The target was a cystatin domain-containing protein from Unidentata.

Target sequence: MMAGGLSTPKPATPEVQAIAEQVKAQLEAKVNQSCPIYEAVSYCLQVVAGTNYFIKVHVGPGEKDFAHLRVFEALPVYGGQVELAGFQLGKTRDEPIAYF

Starting nanobody, numbered sequentially along the chain: EVQLLESGGGEVQPGGSLRLSCAASGFTFRIFVMSWYRQAPGKQREWVSTINILGVTFYAESVKGRFTISRDNAKNTLYLQMSSLRAEDTAVYYCAARDISRKYPPYTVDEGIDYWGQGTLVTVKP

Predicted starting complex, target first:
Amino acid sequence: MMAGGLSTPKPATPEVQAIAEQVKAQLEAKVNQSCPIYEAVSYCLQVVAGTNYFIKVHVGPGEKDFAHLRVFEALPVYGGQVELAGFQLGKTRDEPIAYF
Amino acid sequence: EVQLLESGGGEVQPGGSLRLSCAASGFTFRIFVMSWYRQAPGKQREWVSTINILGVTFYAESVKGRFTISRDNAKNTLYLQMSSLRAEDTAVYYCAARDISRKYPPYTVDEGIDYWGQGTLVTVKP
């Protein structure tokens, strides 16, 4: 049985930034704007038939210029795609990541 | 040029242990999702285990609890620690790499793997 609980938040690493970069263009397309600031700050995990990452990304200079991204990474045996599966804008640095 | 070179295969008695290694070169190892697959003679290749770029591990049910996948990004090396080996584990074991940055076209028949190693033979004696 796959248990999909969300992990405790952790600070972003270069590897998490690499995951976030895979979906940057997808986010820009959905919000119809470029994101010249795009820095992963923290993340949570949810393990399913792959991994859902919930990543807080700094996307601008203002206090509410953080986004929470849901990024799905399929196992290679299931195709291995990395997709932006959801997002929330207008977040703050200290606002906790919640399931969405 | 991308290379994946497996080693560590050999003959072992049932219940024994082996550690496979896969030395990688020609790409940025730390951002590749790494997997082990195996193929017994006359059978289809089957997935064994995957470790993603954050170190999260996944196992086929048939090996869960007996095999441990790991990676050493500083040495560009993937490992598979196999224990409690059984006759049905006899196969050629392949290292496989998936570049998370590579976009796939809409559907292909490939298994989401960009590079394959040559394989290393594991034989568990009857």
């Amino acid at each position: 049985m796959m248990a999909g609980g969300l992990s405790t938040p952790k600070p972003a690493t270069p590897e998490v930034q690499a995951i976030a970069e895979q979906v940057k263009a997808q986010l820009e397309a959905k919000v119809n704007q470029s994101c010249p600031i795009y820095e992963a700050v923290s993340y949570c995990l949810q393990v399913v038939a792959g991994t859902n990452y919930f990543i807080k990304v700094h996307v601008g200079p203002g206090e509410k210029d953080f986004a929470h991204l849901r990024v799905f990474e399929a196992l290679p045996v299931y195709g291995g795609q990395v997709e932006l599966a959801g997002f929330q804008l207008g977040k703050t640095r200290d606002e906790p990541i919640a399931y969405f | 040029e991308v290379q994946l070179l497996e080693s560590g295969g050999g003959e072992v008695q049932p219940g024994g242990s082996l550690r496979l290694s896969c030395a990688a070169s020609g790409f940025t190892f730390r951002i590749f999702v790494m997997s082990w697959y195996r193929q017994a003679p006359g059978k289809q290749r089957e997935w064994v285990s995957t470790i993603n770029i954050l170190g999260v591990t996944f196992y086929a049910e048939s090996v869960k609890g007996r095999f441990t996948i790991s990676r050493d990004n500083a040495k560009n090396t993937l490992y598979l620690q196999m224990s409690s080996l059984r006759a049905e584990d006899t196969a050629v074991y392949y290292c496989a790499a998936r570049d998370i940055s590579r976009k796939y076209p809409p559907y292909t028949v490939d298994e989401g793997i960009d590079y394959w190693g040559q394989g290393t033979l594991v034989t568990v004696k009857p």

All complexes described here were modeled, and the binding outcomes drawn from them are predictions rather than measurements.

The first mutant, R98Q/I100L, altered CDR3, where R98 lay against target P76 and G80 and hydrogen-bonded to the G80 backbone, and I100 contacted target A18, I19 and Q22. Computed binding was essentially unchanged, and the starting design remained the parent. Q98 reproduced the arginine's contacts, while L100 traded helix packing for a backbone hydrogen bond to target Q22.

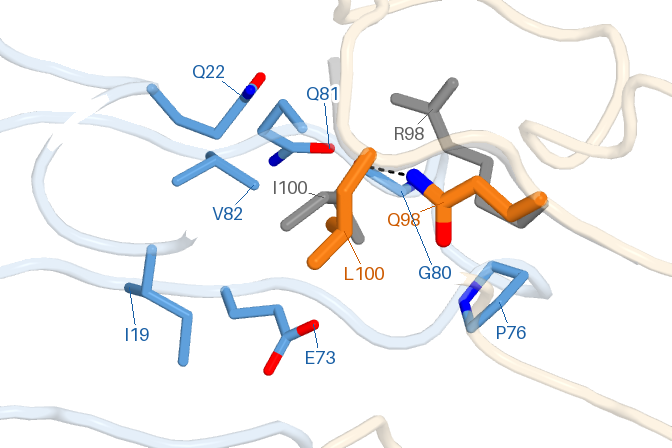
R98Q/I100L near target I19, Q22, P76 and G80, with old side chains gray, new ones orange and target residues blue. Throughout, dashed lines are the polar contacts of just the one model drawn; the description keeps to bonds found in a majority of the models.

I31V shortened a CDR1 residue that had no persistent target contact. The calculation disfavored it. No reliable complex was obtained, and the parent's contacts did not explain the loss.

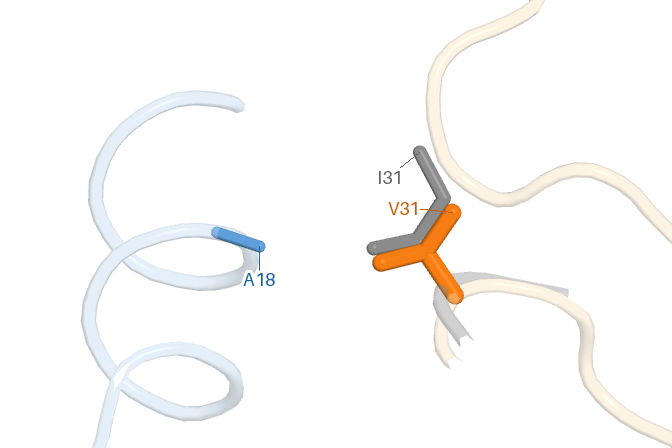
I31V beside target A18.

R98V placed a short, branched side chain where arginine had reached target P76 and G80. This mutant was expected to be a weaker binder and could not be placed with confidence. Unlike arginine and glutamine, valine has no side-chain donor for the target G80 backbone, which may account for the difference.

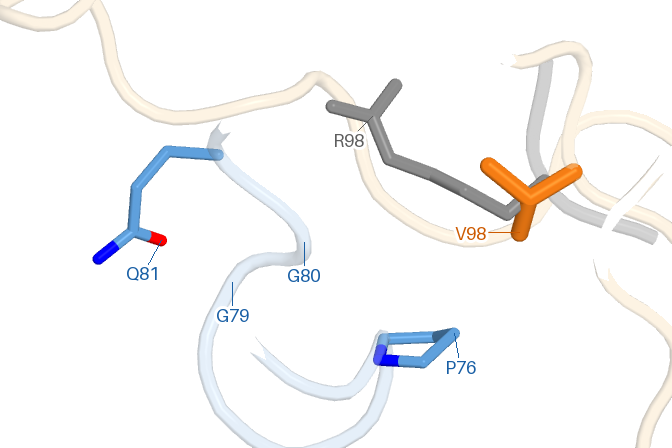
R98V with target P76, G79, G80 and Q81.

In CDR3, I113M replaced a residue that only grazed target P76. Computed binding went down, and the binding mode was uncertain. The branched isoleucine may have helped support the loop.

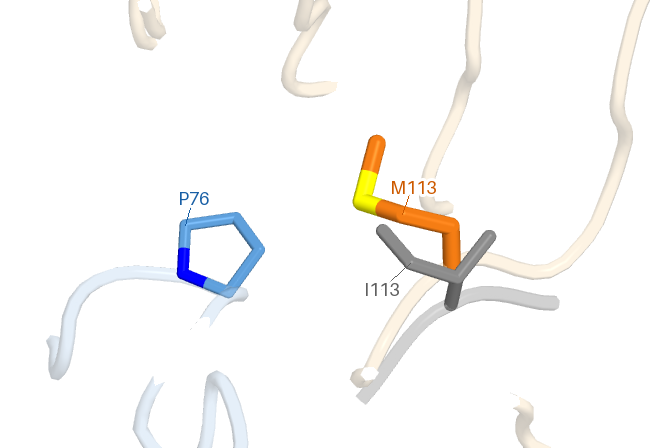
I113M next to target P76.

E111D shortened an acidic CDR3 side chain in marginal contact with target P76 and V77. The substitution was computed to be neutral and was not kept. D111 remained peripheral, although binder R98 gained a hydrogen bond to the target G79 backbone.

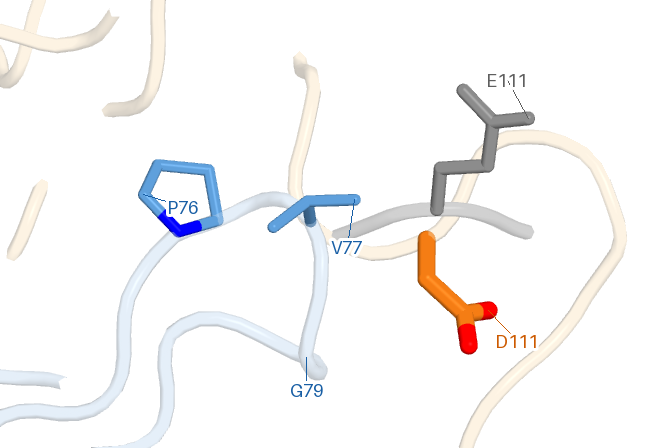
E111D near target P76, V77 and G79.

I100V/E111D paired that substitution with a smaller residue at the position touching target A18, I19 and Q22. The pair was predicted to weaken binding and gave no dependable model. Since E111D alone had been neutral, reduced hydrophobic reach at position 100 was the likelier cause.

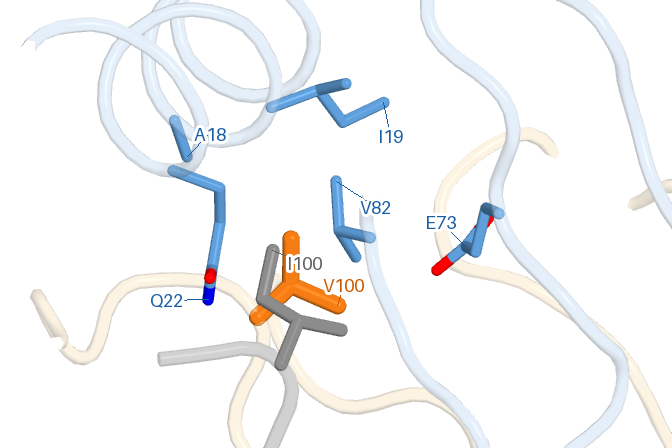
I100V among target A18, I19, Q22, E73 and V82.

S101R lengthened a CDR3 residue that had just brushed target Q22. It was favored by the calculation and was carried into the new parent. R101 rested against Q22, probably because its long side chain could span the gap to the target helix. Binder R98 added a hydrogen bond to the target G79 backbone, and binder I100 shifted from target A18 and I19 to V82.

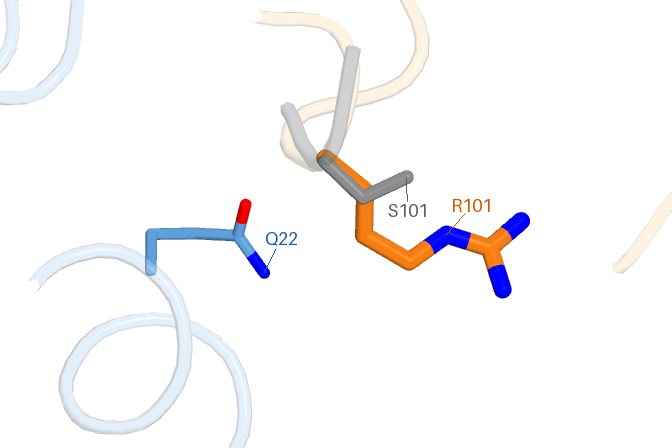
S101R beside target Q22.

T57S removed a methyl group from a CDR2 residue without stable target contacts. Computed binding stayed about level, and the parent was retained. S57 likewise stayed off the target, and the loss of a hydrogen bond from binder N52 to target E73 carried no evident cost.

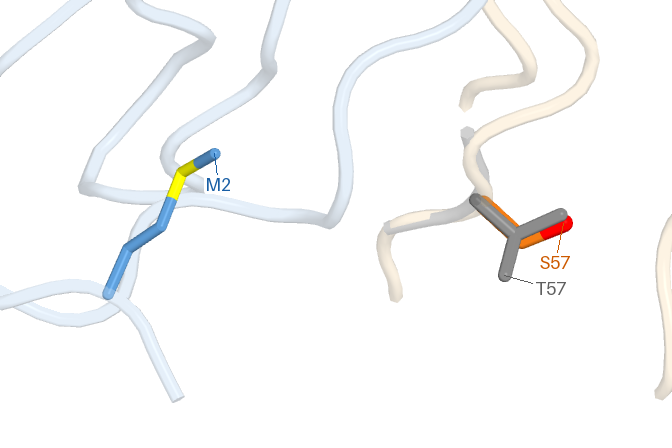
T57S shown with target M2.

F58H changed the CDR2 ring that sat against target V47, G50 and L75. The substitution was predicted to strengthen binding and joined S101R in the parent. H58 preserved the packing and added hydrogen bonds to the backbone of target V48 and G50, suggesting that a small polar ring suited this loop's exposed peptide groups. Elsewhere, binder Y37 gained contact with target V77, and binder K103 lost a hydrogen bond to the target Q22 backbone.

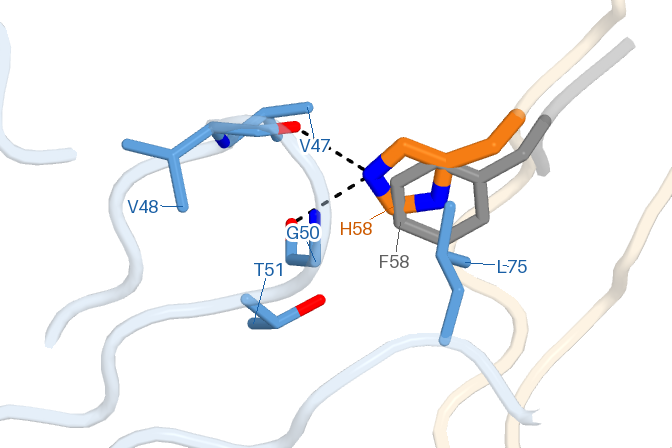
F58H with target V47, V48, G50, T51 and L75.

R101H/Y104W replaced the arginine lying on target Q22 and a CDR3 tyrosine that skimmed target Q81. This mutant was expected to be a much weaker binder. W104 packed against Q81, but H101 scarcely reached Q22, and binder I100 moved from target E73 and V82 to A18. A less suitable CDR3 arrangement was plausible, though the effects of the two substitutions could not be separated.

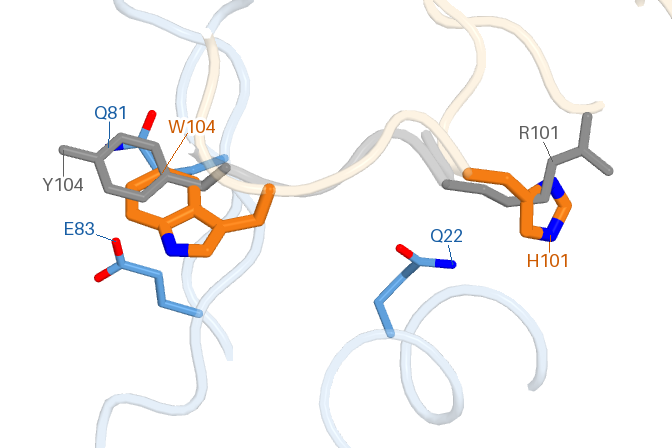
R101H/Y104W near target Q22, Q81 and E83.

I53N put an amide in CDR2 where isoleucine had covered target E15 and I19. Computed binding fell sharply, and no trustworthy complex emerged. The substitution probably removed nonpolar surface needed against this face of the target helix.

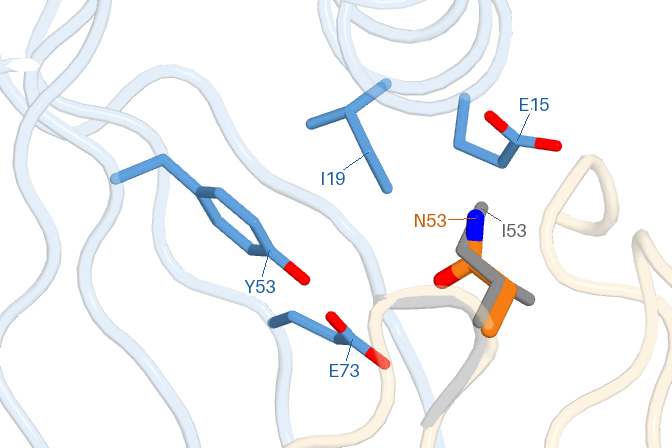
I53N laid onto the parent's pose, with target E15, I19, Y53 and E73.

G112M added a side chain to a CDR3 glycine lightly touching target P76 and G79. The calculation strongly disfavored it. M112 packed against G79, and binder K103 regained its bond to target Q22, while binder Y37 left target V77. These changes did not explain so large a penalty; the loop may have needed glycine's backbone freedom.

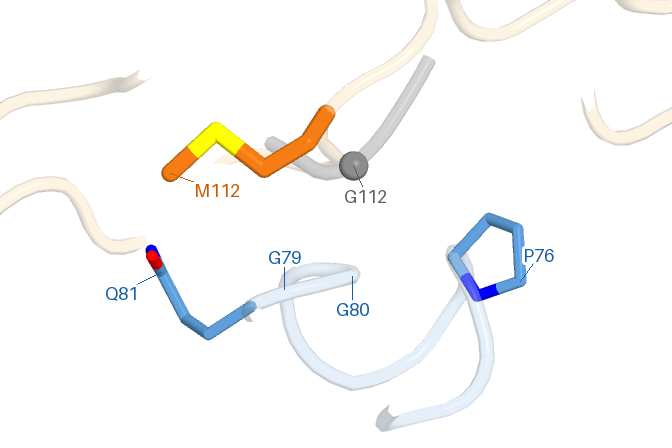
G112M alongside target P76, G79, G80 and Q81.

H58Y enlarged the ring that contacted target V47, G50 and L75 and bonded to the V48 and G50 backbone. It was computed to be highly unfavorable. Y58 kept the packing and the G50 bond but exchanged the V48 bond for one to target T51, while binder N52 lost its own bond to T51. Tyrosine may have disrupted a polar network that histidine fitted more closely.

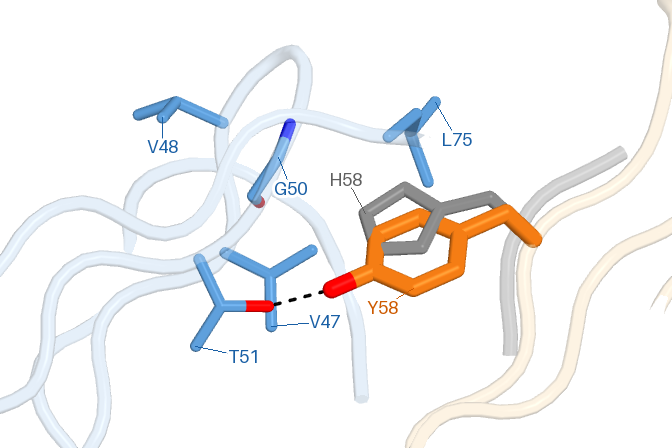
H58Y with target V47, V48, G50, T51 and L75.

N52W introduced an indole at the CDR2 position that hydrogen-bonded to target T51, Y53 and E73. It was predicted to weaken binding greatly, and the mutant had no well-defined placement. Tryptophan was probably too bulky for this site and could not reproduce the amide's combination of donor and acceptor.

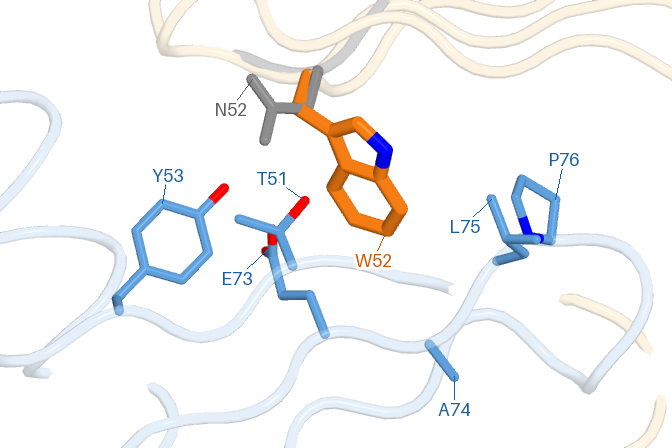
N52W among target T51, Y53, E73 and L75.

I53H set an imidazole in place of the isoleucine facing target E15 and I19. Computed binding dropped steeply, with no reliable model of the complex. Together with I53N, this suggested that polar side chains of either size were poor replacements for aliphatic packing here.

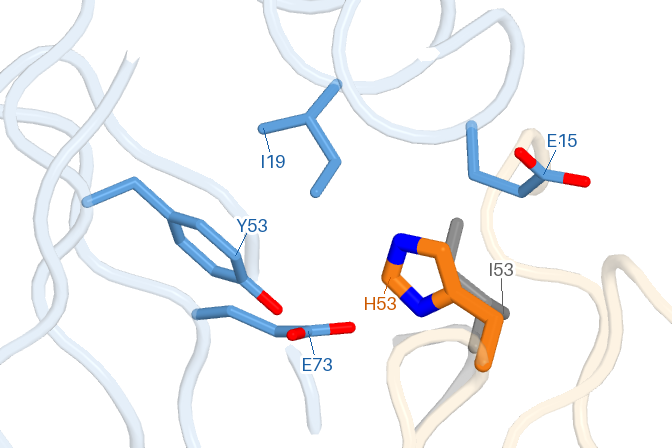
I53H near target E15, I19, Y53 and E73.

S35L enlarged a CDR1 serine at the fringe of target P76. The mutant was expected to be a far weaker binder, and its orientation on the target was unresolved. Leucine may have crowded the nanobody surface that received the proline.

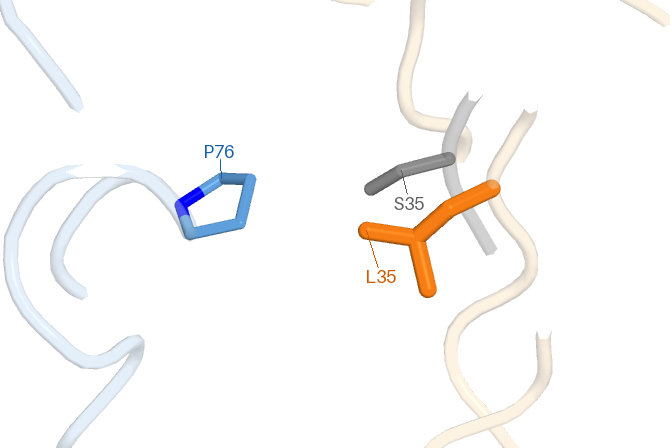
S35L next to target P76.

I31L/S35G changed two CDR1 residues, the first without a lasting target contact and the second only grazing target P76. Computed binding went up, and both substitutions entered the parent. L31 lightly touched target A18, G35 made no consistent contact, and binder Y37 lost its packing on target V77. The contacts offered little explanation, and neither substitution could be credited alone.

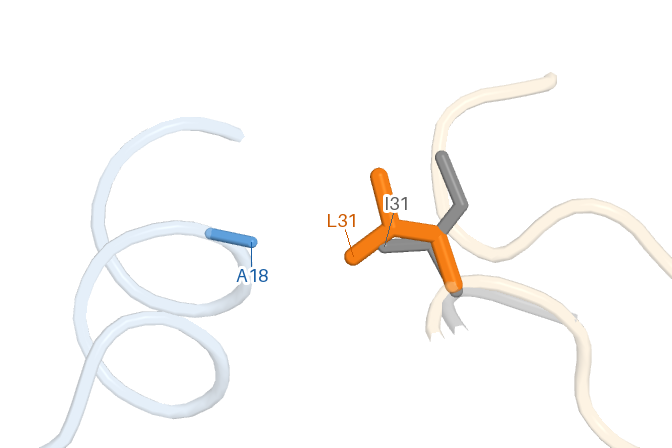
I31L beside target A18.

I100N placed a polar residue where, in the current parent, isoleucine contacted target I19, E73 and V82. It was strongly disfavored by the calculation. N100 hydrogen-bonded to target E73 and, through its backbone, to target Q22, but the packing disappeared, as did that of binder N52 against E73. The new bonds apparently did not repay the lost nonpolar contact and the cost of desolvating an amide.

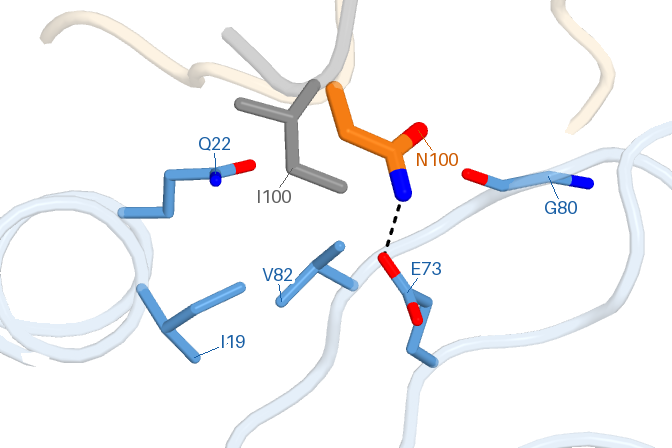
I100N among target I19, Q22, E73, G80 and V82.

The best design in the series was I31L/S35G/F58H/S101R. It was expected to be a much stronger binder than the starting nanobody, and its interface was modeled with moderate confidence.

Final sequence: EVQLLESGGGEVQPGGSLRLSCAASGFTFRLFVMGWYRQAPGKQREWVSTINILGVTHYAESVKGRFTISRDNAKNTLYLQMSSLRAEDTAVYYCAARDIRRKYPPYTVDEGIDYWGQGTLVTVKP

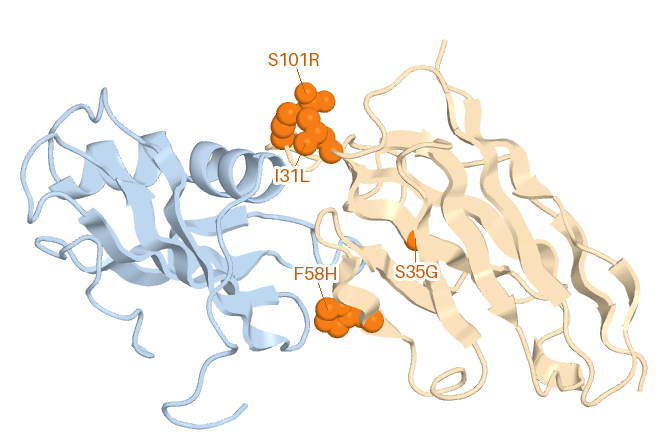
The whole final complex, with the target pale blue, the binder pale orange and side chains that differ from the start as orange spheres.

Overall, the predictions favored a binder that combined nonpolar packing with compact, well-placed hydrogen-bonding groups. In CDR2, this meant a small amide at position 52 for target T51, Y53 and E73, an aliphatic residue at 53 for target E15 and I19, and histidine at 58 for the target V48 and G50 backbone. In CDR3, the preferences were a long hydrogen-bond donor at 98 for the target G80 backbone, isoleucine at 100 near target I19 and V82 (leucine was tolerated alongside R98Q), and arginine at 101 against target Q22.

Several binder positions that were never varied completed the modeled interface. V33, W47 and T50 covered the target L75–V77 loop, L54 met target E15, V16, Y43 and Y53, V56 touched target V47, and R30 formed a salt bridge with target E15. The calculations argued against bulky residues at binder positions 35, 52 and 112, polar residues at 53 and 100, valine at 31, 98 and probably 100, tyrosine at 58, methionine at 113, and the R101H/Y104W pair.